Side-chain swaps in a nanobody against a Paenibacillaceae ATP-binding protein

The target is an ATP-binding protein from Paenibacillaceae, possibly a single domain of it: MRQVSVRLTPSMNEWAKLNGLVASFCKAQSLTNELRLDLQLVCEEWFTNIVVHGYEEGGIHPSGAAPIDAELRLEESDEIVLTFRDGAGFFNPLEREKPDLGLEAEERPIGGLGIHLIRAKMDNCSYARTNDRNVFAMRVTARRMKQ

The starting nanobody, numbered sequentially along its chain, was: QVQLQESGGGLVQAGGSLRLSCAASGSLSSFNVVGWYRQAPGKEREFVAGINKDDIMYYADSVKGRFTISRDNAKNTVYLQMNSLKPEDTAVYYCAVTEYDLDIDGVGDPDLYQYWGQGTQVTVSS

In silico complex, binder last:
Amino acid sequence: MRQVSVRLTPSMNEWAKLNGLVASFCKAQSLTNELRLDLQLVCEEWFTNIVVHGYEEGGIHPSGAAPIDAELRLEESDEIVLTFRDGAGFFNPLEREKPDLGLEAEERPIGGLGIHLIRAKMDNCSYARTNDRNVFAMRVTARRMKQ
Amino acid sequence: QVQLQESGGGLVQAGGSLRLSCAASGSLSSFNVVGWYRQAPGKEREFVAGINKDDIMYYADSVKGRFTISRDNAKNTVYLQMNSLKPEDTAVYYCAVTEYDLDIDGVGDPDLYQYWGQGTQVTVSS
Repeated sequence: MRQVSVRLTPSMNEWAKLNGLVASFCKAQSLTNELRLDLQLVCEEWFTNIVVHGYEEGGIHPSGAAPIDAELRLEESDEIVLTFRDGAGFFNPLEREKPDLGLEAEERPIGGLGIHLIRAKMDNCSYARTNDRNVFAMRVTARRMKQ
Repeated sequence: QVQLQESGGGLVQAGGSLRLSCAASGSLSSFNVVGWYRQAPGKEREFVAGINKDDIMYYADSVKGRFTISRDNAKNTVYLQMNSLKPEDTAVYYCAVTEYDLDIDGVGDPDLYQYWGQGTQVTVSS
């Protein structure tokens, strides 16, 4: 198995479905519990960011709103690629952050807290805006349970 | 939570036919894939047939040409028509569903199915 995905409405009611996707993929690939927990944490942080800051704060009503697509893919390189696509307004989480030379915690952007966690857990992240959708991809090397 | 119930199992002579039904407490149209699996005594659960929301059908090689999966959205039911039954088809048959979009390798992976029925026994006598 190389790819699994799910289409979500932009509501926190859909978190359980996304969390289940991650758990199912990790089980199918025999990934370590540590990696599964990291992937679930990253998904929770980024999904919440999209729903709350992208859709709700962007004034986008749930009825008729563009869906959020989440995908997990295992590449030939043994790299896991977690991709989110959403229809909220332009938001590049990888934009230059404020220099953190002595800044107090209250000066950091609210979204920046989540991106710091994601960068700590993932090997690489990339962003593109395509067809009026944000596309955010996160990559990590597969770590599997020994038999 | 979705509950699934299989029916239509029973005892049949080799060469005979049965039709299994899978009914759901929720709408089956909300799932991306509905699959049939079977488990014979002492064996692992194995894929039999599946149908996705676009009506693309998948069959295990061992049942191709003999089994037909179909869906009736008005009755919220998926069927497995089993013809030309053989003793090696004897097993407990389970329906399973997933909301996830699966590639061809994923359709046959039971770990990717979210909800399972309790199973119906099919016994094929020689």

Every structure and binding outcome here comes from computational prediction, and none was measured.

Round 1 tried Glu99→Asp in the binder's CDR3 loop, where the glutamate lay against the target's Lys17 and formed a salt bridge with it. The variant was predicted to be less able to bind, and was dropped. It could not be placed reliably on the target. Aspartate keeps the charge but is one carbon shorter, so it may have struggled to reach the lysine.

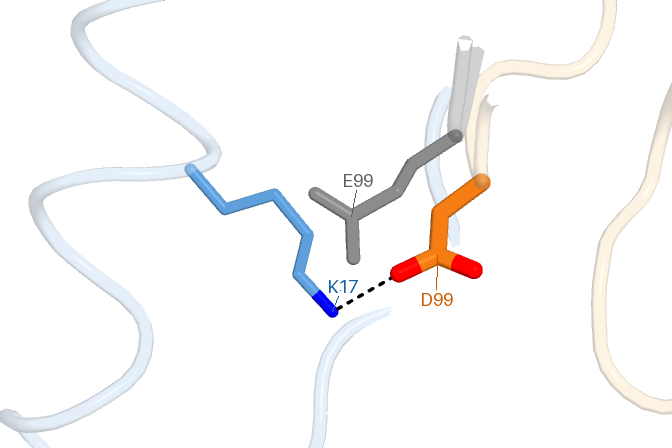
Glu99→Asp beside target Lys17, with the old side chain in gray, the new one in orange and the target's residues in blue. These views use one predicted model apiece and draw its polar contacts as dashes; the text follows the consensus of the predictions, so the two can differ.

Round 2 combined Tyr100→Leu and Leu112→Ile. The binder's Tyr100 sat among target Val4, Val6, Gly20 and Leu21, hydrogen bonding to the helix backbone at Lys17, Gly20 and Leu21. Its Leu112 touched target Met1, Ser24 and Ala28. Once both swaps were in, the predicted interaction weakened sharply, and neither was kept. No trustworthy bound arrangement emerged. Losing the tyrosine's ring and hydroxyl was a plausible cause, though this pair could not settle it.

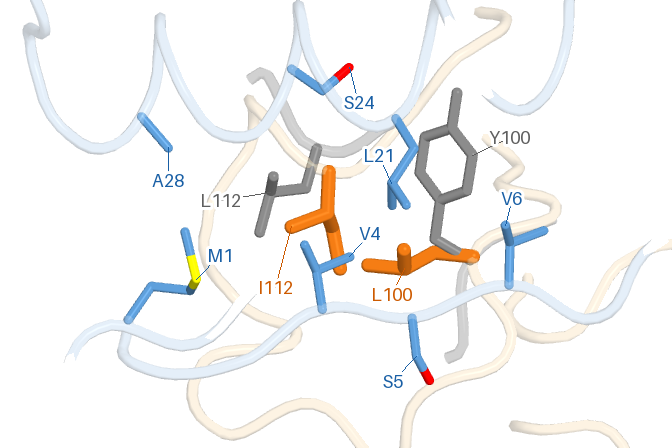
Tyr100→Leu and Leu112→Ile laid onto the earlier pose, near target Met1, Val4, Val6, Leu21, Ser24 and Ala28.

Round 3 made the swap Asp101→Arg, at a binder residue whose backbone hydrogen bonded to that of Ser5 in a target strand. Grafting it onto the starting design improved the modelled grip, making this the best design so far. The Ser5 bond remained, while the binder's Asp103 gained a backbone pairing with target Gln3 and its Asp105 met target Arg2. Arginine suits an extended backbone better than aspartate does, which may have helped the loop lie along the strand.

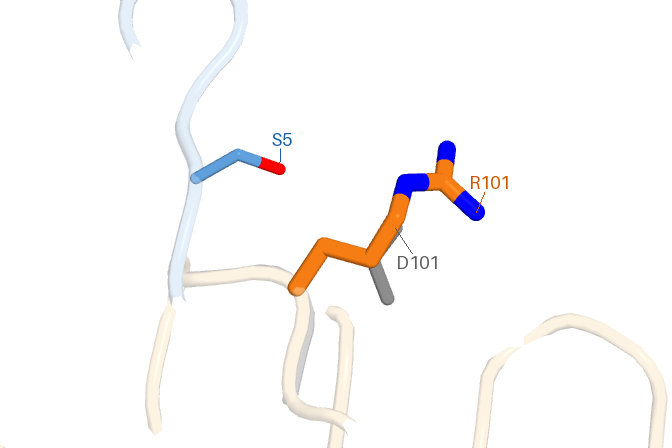
Asp101→Arg next to target Ser5.

Round 4 paired Asp105→Tyr with Gly106→Val, further along CDR3. The aspartate rested against target Arg2, which the glycine only grazed. Together the swaps left predicted affinity higher, and both were carried forward. Tyr105 now leaned on target Met1 and Val106 on Arg2, while the binder's Asp109 traded a salt bridge with Arg2 for contact with target Ala28. Added nonpolar surface or a stiffer loop could have helped, but this round alone could credit neither swap.

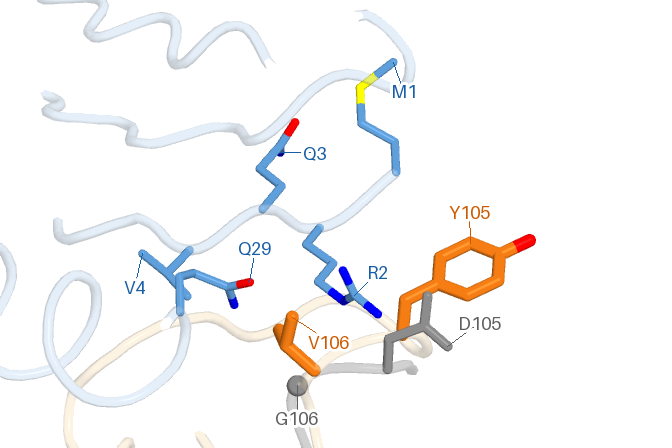
Asp105→Tyr and Gly106→Val with target Met1, Arg2, Gln3, Val4 and Gln29.

Round 5 exchanged those two side chains through Tyr105→Val and Val106→Tyr, replacing the residues that touched target Met1 and Arg2, respectively. Affinity was estimated to be lower than that of the best design so far, which stayed in place. Val105 touched Arg2, and Tyr106 reached across target Arg2, Gln3, Val4 and Phe25 and hydrogen bonded to Gln29. Elsewhere the binder's Asp111 gained a hydrogen bond to target Ser24, but its Asp103 lost Arg2, and its Asp109 and Leu112 lost Ala28. The large ring may have made room by displacing other parts of the loop.

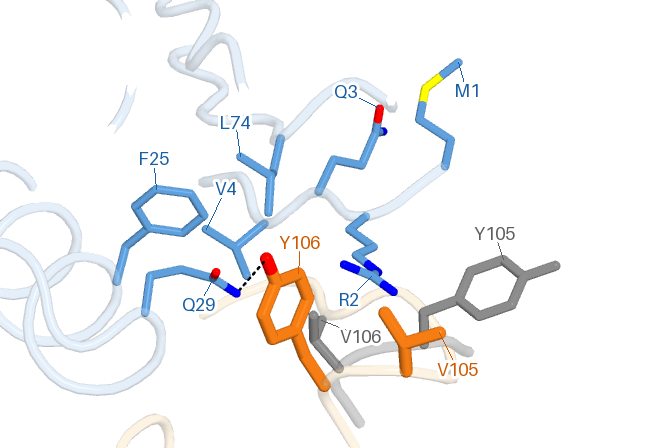
Tyr105→Val and Val106→Tyr among target Met1, Arg2, Gln3, Val4, Phe25 and Gln29.

Round 6 tried Tyr100→Trp along with Val106→Tyr. At this stage Tyr100 touched target Val6, Gly20 and Leu21 and bonded to the backbone of Lys17 and Leu21, while Val106 lay on Arg2. Engineered into the best design so far, the pair loosened predicted binding and was discarded. Trp100 kept the packing and added Ser24, but lost the Leu21 hydrogen bond. Tyr106 made the same contacts as before, while the binder's Tyr105 left target Met1 and its Asp109 left Ala28. Either larger ring could have been responsible.

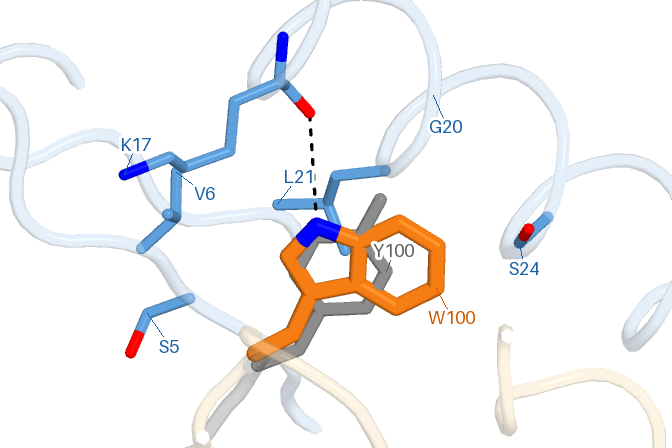
Tyr100→Trp with target Val6, Lys17, Gly20, Leu21 and Ser24.

Round 7 was Tyr105→Asp, putting the original residue back where the tyrosine leaned on target Met1. This variant was predicted to be better able to bind, and became the best design so far. Asp105 touched Met1 and Arg2 and hydrogen bonded to the Met1 backbone, although the binder's Asp103 lost its Arg2 contact and a hydrogen bond to Gln3. A small acid plausibly suits this positively charged end of the target. The design now differed from that of round 3 only by Val106, so the valine had evidently supplied the gain in round 4.

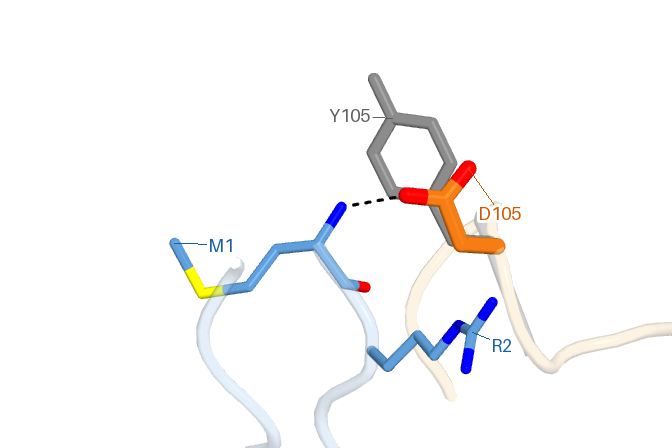
Tyr105→Asp beside target Met1 and Arg2.

Round 8 tested Tyr100→Arg, replacing the ring that lay between the target's Val6 and its helix at Gly20 and Leu21. With arginine introduced, the computed interaction became far weaker, and the swap was rejected. The prediction did not settle on a bound position. A flexible, charged side chain was probably a poor match for this largely nonpolar spot, especially with target Lys17 nearby.

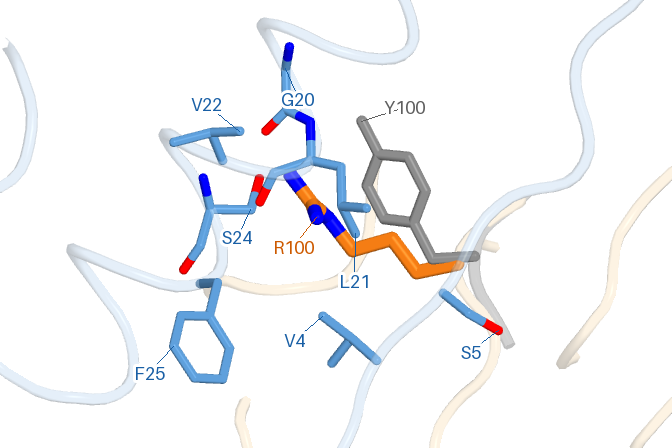
Tyr100→Arg laid onto the earlier pose, near target Val4, Gly20, Leu21, Ser24 and Phe25.

Round 9 reversed a charge with Arg101→Glu, at the binder residue paired by its backbone with target Ser5. The swap left the modelled grip about unchanged, and Arg101 stayed. Glu101 made the same backbone bond, though the binder's Tyr100 lost touch with target Gly20. Positive charge was therefore unlikely to explain round 3. Arginine and glutamate are both longer and more comfortable in a strand than aspartate, which would fit both results.

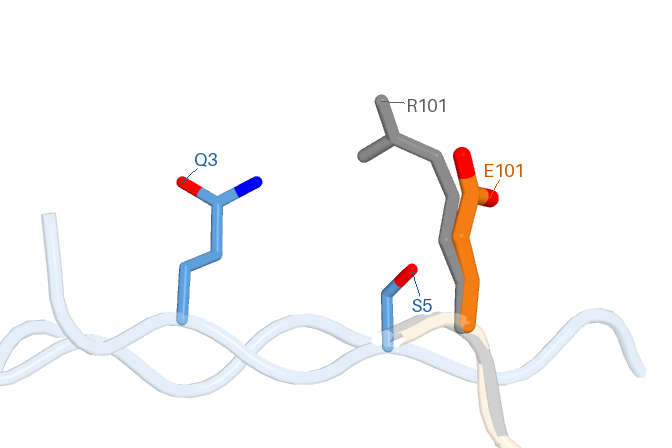
Arg101→Glu with target Gln3 and Ser5.

Round 10 tried Tyr100→Asn at the binder residue whose side chain hydrogen bonded to the backbone of target Lys17 and Leu21. Predicted affinity came out much lower, so the tyrosine remained. No dependable binding geometry was found. Asparagine can form hydrogen bonds, but it was probably too short to reach the same partners and too small to cover Val6 and Leu21.

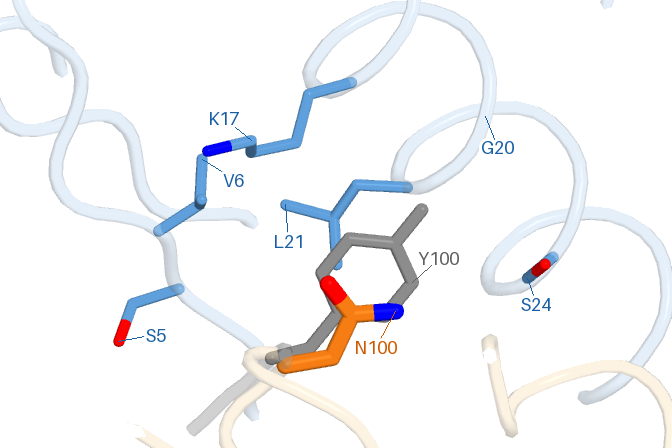
Tyr100→Asn near target Val6, Lys17, Gly20, Leu21 and Ser24.

Round 11 made the swap Val106→Thr, turning a methyl into a hydroxyl on the side chain against target Arg2. The variant's affinity was estimated to be below that of the best design so far, and it was set aside. Thr106 touched Arg2 and Gln3 and bonded to the Gln3 backbone. However, the binder's Asp103 lost its pairing and contact with Gln3, and its Asp105 shifted its hydrogen bond from Met1 to Arg2. The hydroxyl seems to have competed for a backbone the loop already held.

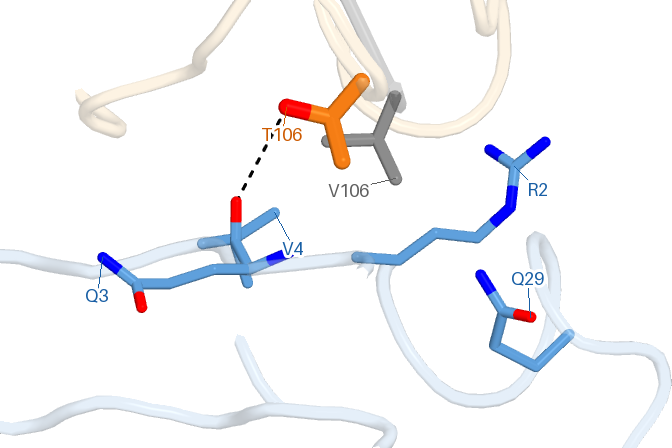
Val106→Thr with target Arg2, Gln3, Val4 and Gln29.

Round 12 combined Glu99→Gln and Asp103→Thr. The glutamate formed the salt bridge with target Lys17, and the aspartate lay against target Gln3, paired backbone to backbone. Built into the best design so far, these swaps loosened computed binding, and neither was retained. Gln99 still touched Lys17 but had no charge to pair with it. Thr103 kept the Gln3 pairing and added hydrogen bonds to the backbone of Met1 and Gln3. The missing salt bridge was the likelier cause, though neither swap was tested alone.

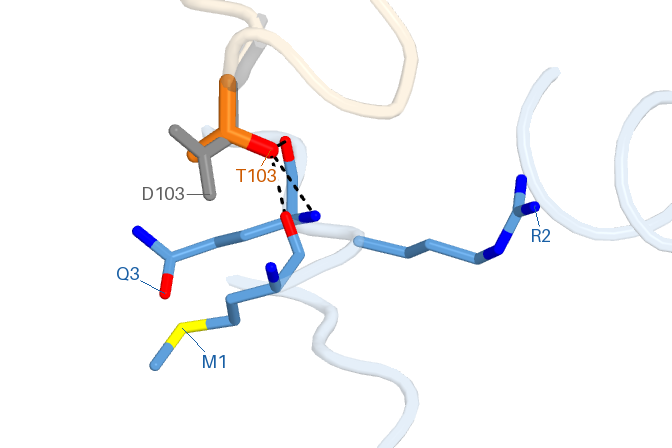
Asp103→Thr beside target Met1, Arg2 and Gln3.

Round 13 tested Tyr100→Leu on its own, again changing the residue held against target Val6, Gly20 and Leu21. The variant was predicted to be far less able to bind, and was dropped. Its placement on the target was unreliable. Leucine is nonpolar but has neither a flat ring nor a hydrogen bonding group, so hydrophobicity alone seemed insufficient. This swap could account for round 2, leaving the effect of Leu112→Ile unknown.

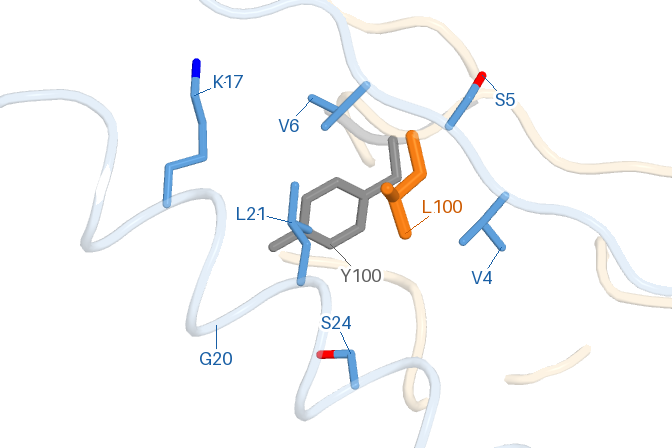
Tyr100→Leu near target Val4, Val6, Lys17, Gly20, Leu21 and Ser24.

Round 14 tried Asp103→Asn, removing the charge from the binder residue paired with target Gln3. The predicted interaction persisted essentially unaltered, and Asp103 was kept. Asn103 preserved the Gln3 pairing and contact and added a hydrogen bond to the Met1 backbone, with no clear benefit. This position appeared to depend more on its backbone than on its charge.

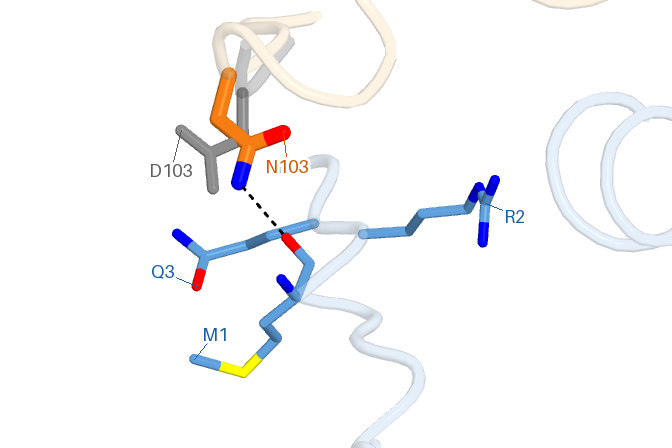
Asp103→Asn with target Met1, Arg2 and Gln3.

Round 15 was Asp105→Ile, where the aspartate touched target Met1 and Arg2 and bonded to the Met1 backbone. Grafting it onto the best design so far loosened the modelled grip, so it was not adopted. Ile105 retained only the contact with Met1. Like tyrosine earlier, it could rest on the methionine but apparently could not make up for the acid's polar interactions.

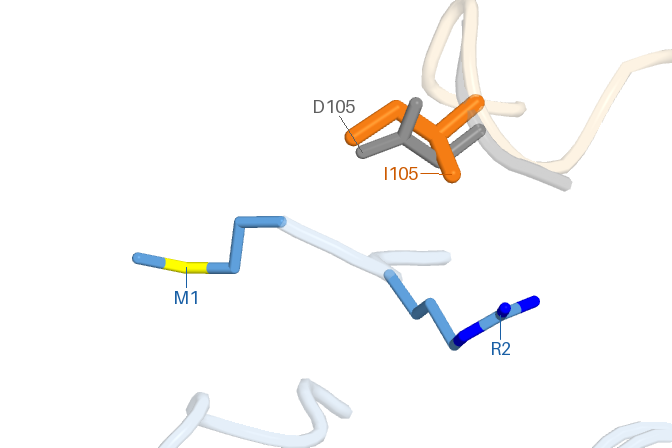
Asp105→Ile beside target Met1 and Arg2.

Round 16 tried Asp111→Leu, late in CDR3, where the aspartate touched Lys27 and Ala28 on the target helix and formed a salt bridge with Lys27. The swap left predicted affinity lower and was discarded. Leu111 touched the same residues without the salt bridge, suggesting that the charge pair was what made this position valuable.

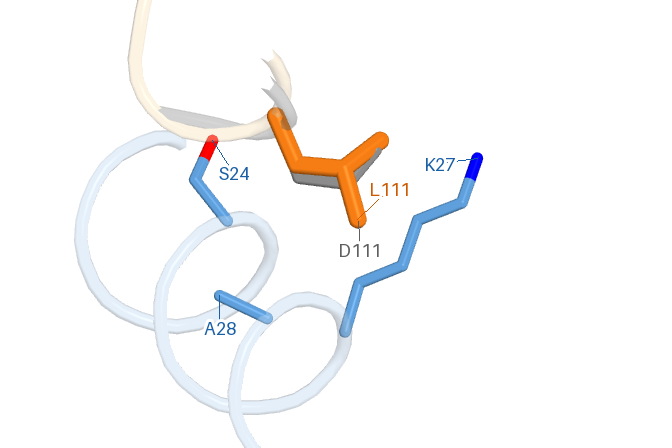
Asp111→Leu with target Ser24, Lys27 and Ala28.

The best design overall was the one from round 7, carrying Asp101→Arg and Gly106→Val. It was predicted to bind far better than the starting nanobody, with moderate confidence in the modelled interface. Its sequence was: QVQLQESGGGLVQAGGSLRLSCAASGSLSSFNVVGWYRQAPGKEREFVAGINKDDIMYYADSVKGRFTISRDNAKNTVYLQMNSLKPEDTAVYYCAVTEYRLDIDVVGDPDLYQYWGQGTQVTVSS

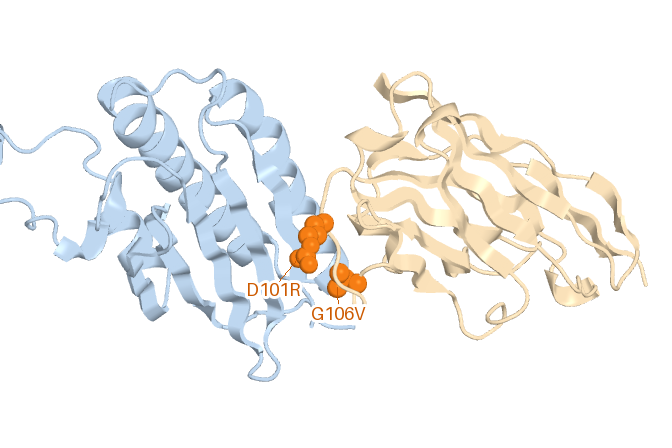
The whole final complex, with the target in pale blue, the binder in pale orange and the side chains that differ from the start as orange spheres.

For this target, the predictions favor a CDR3 that runs along the strand at Gln3 to Ser5 and also holds the neighboring helix. The binder's most sensitive position was 100, where tyrosine supplied a ring against target Val6, Gly20 and Leu21 and a hydroxyl for the helix backbone. Leucine, arginine and asparagine all cost heavily, and tryptophan, tried only in a pair, brought no gain. The predictions also favor acids facing the helix's lysines, with binder Glu99 at Lys17 and Asp111 at Lys27, and they argue against shortening the first or removing either charge.

Binder positions 101 and 103 worked mainly through backbone pairing, with arginine or glutamate suiting 101 and aspartate or asparagine suiting 103. Near target Met1 and Arg2, the models favor a small acid at 105 and a compact nonpolar valine at 106. Binder Leu102 and Leu112 covered target Val4, the latter also Ser24 and Ala28, though neither was varied alone. The things to avoid are hydrophobic replacements for Asp105 or Asp111, a hydroxyl or probably a large ring at 106, and new contacts that come at the expense of those the loop already makes.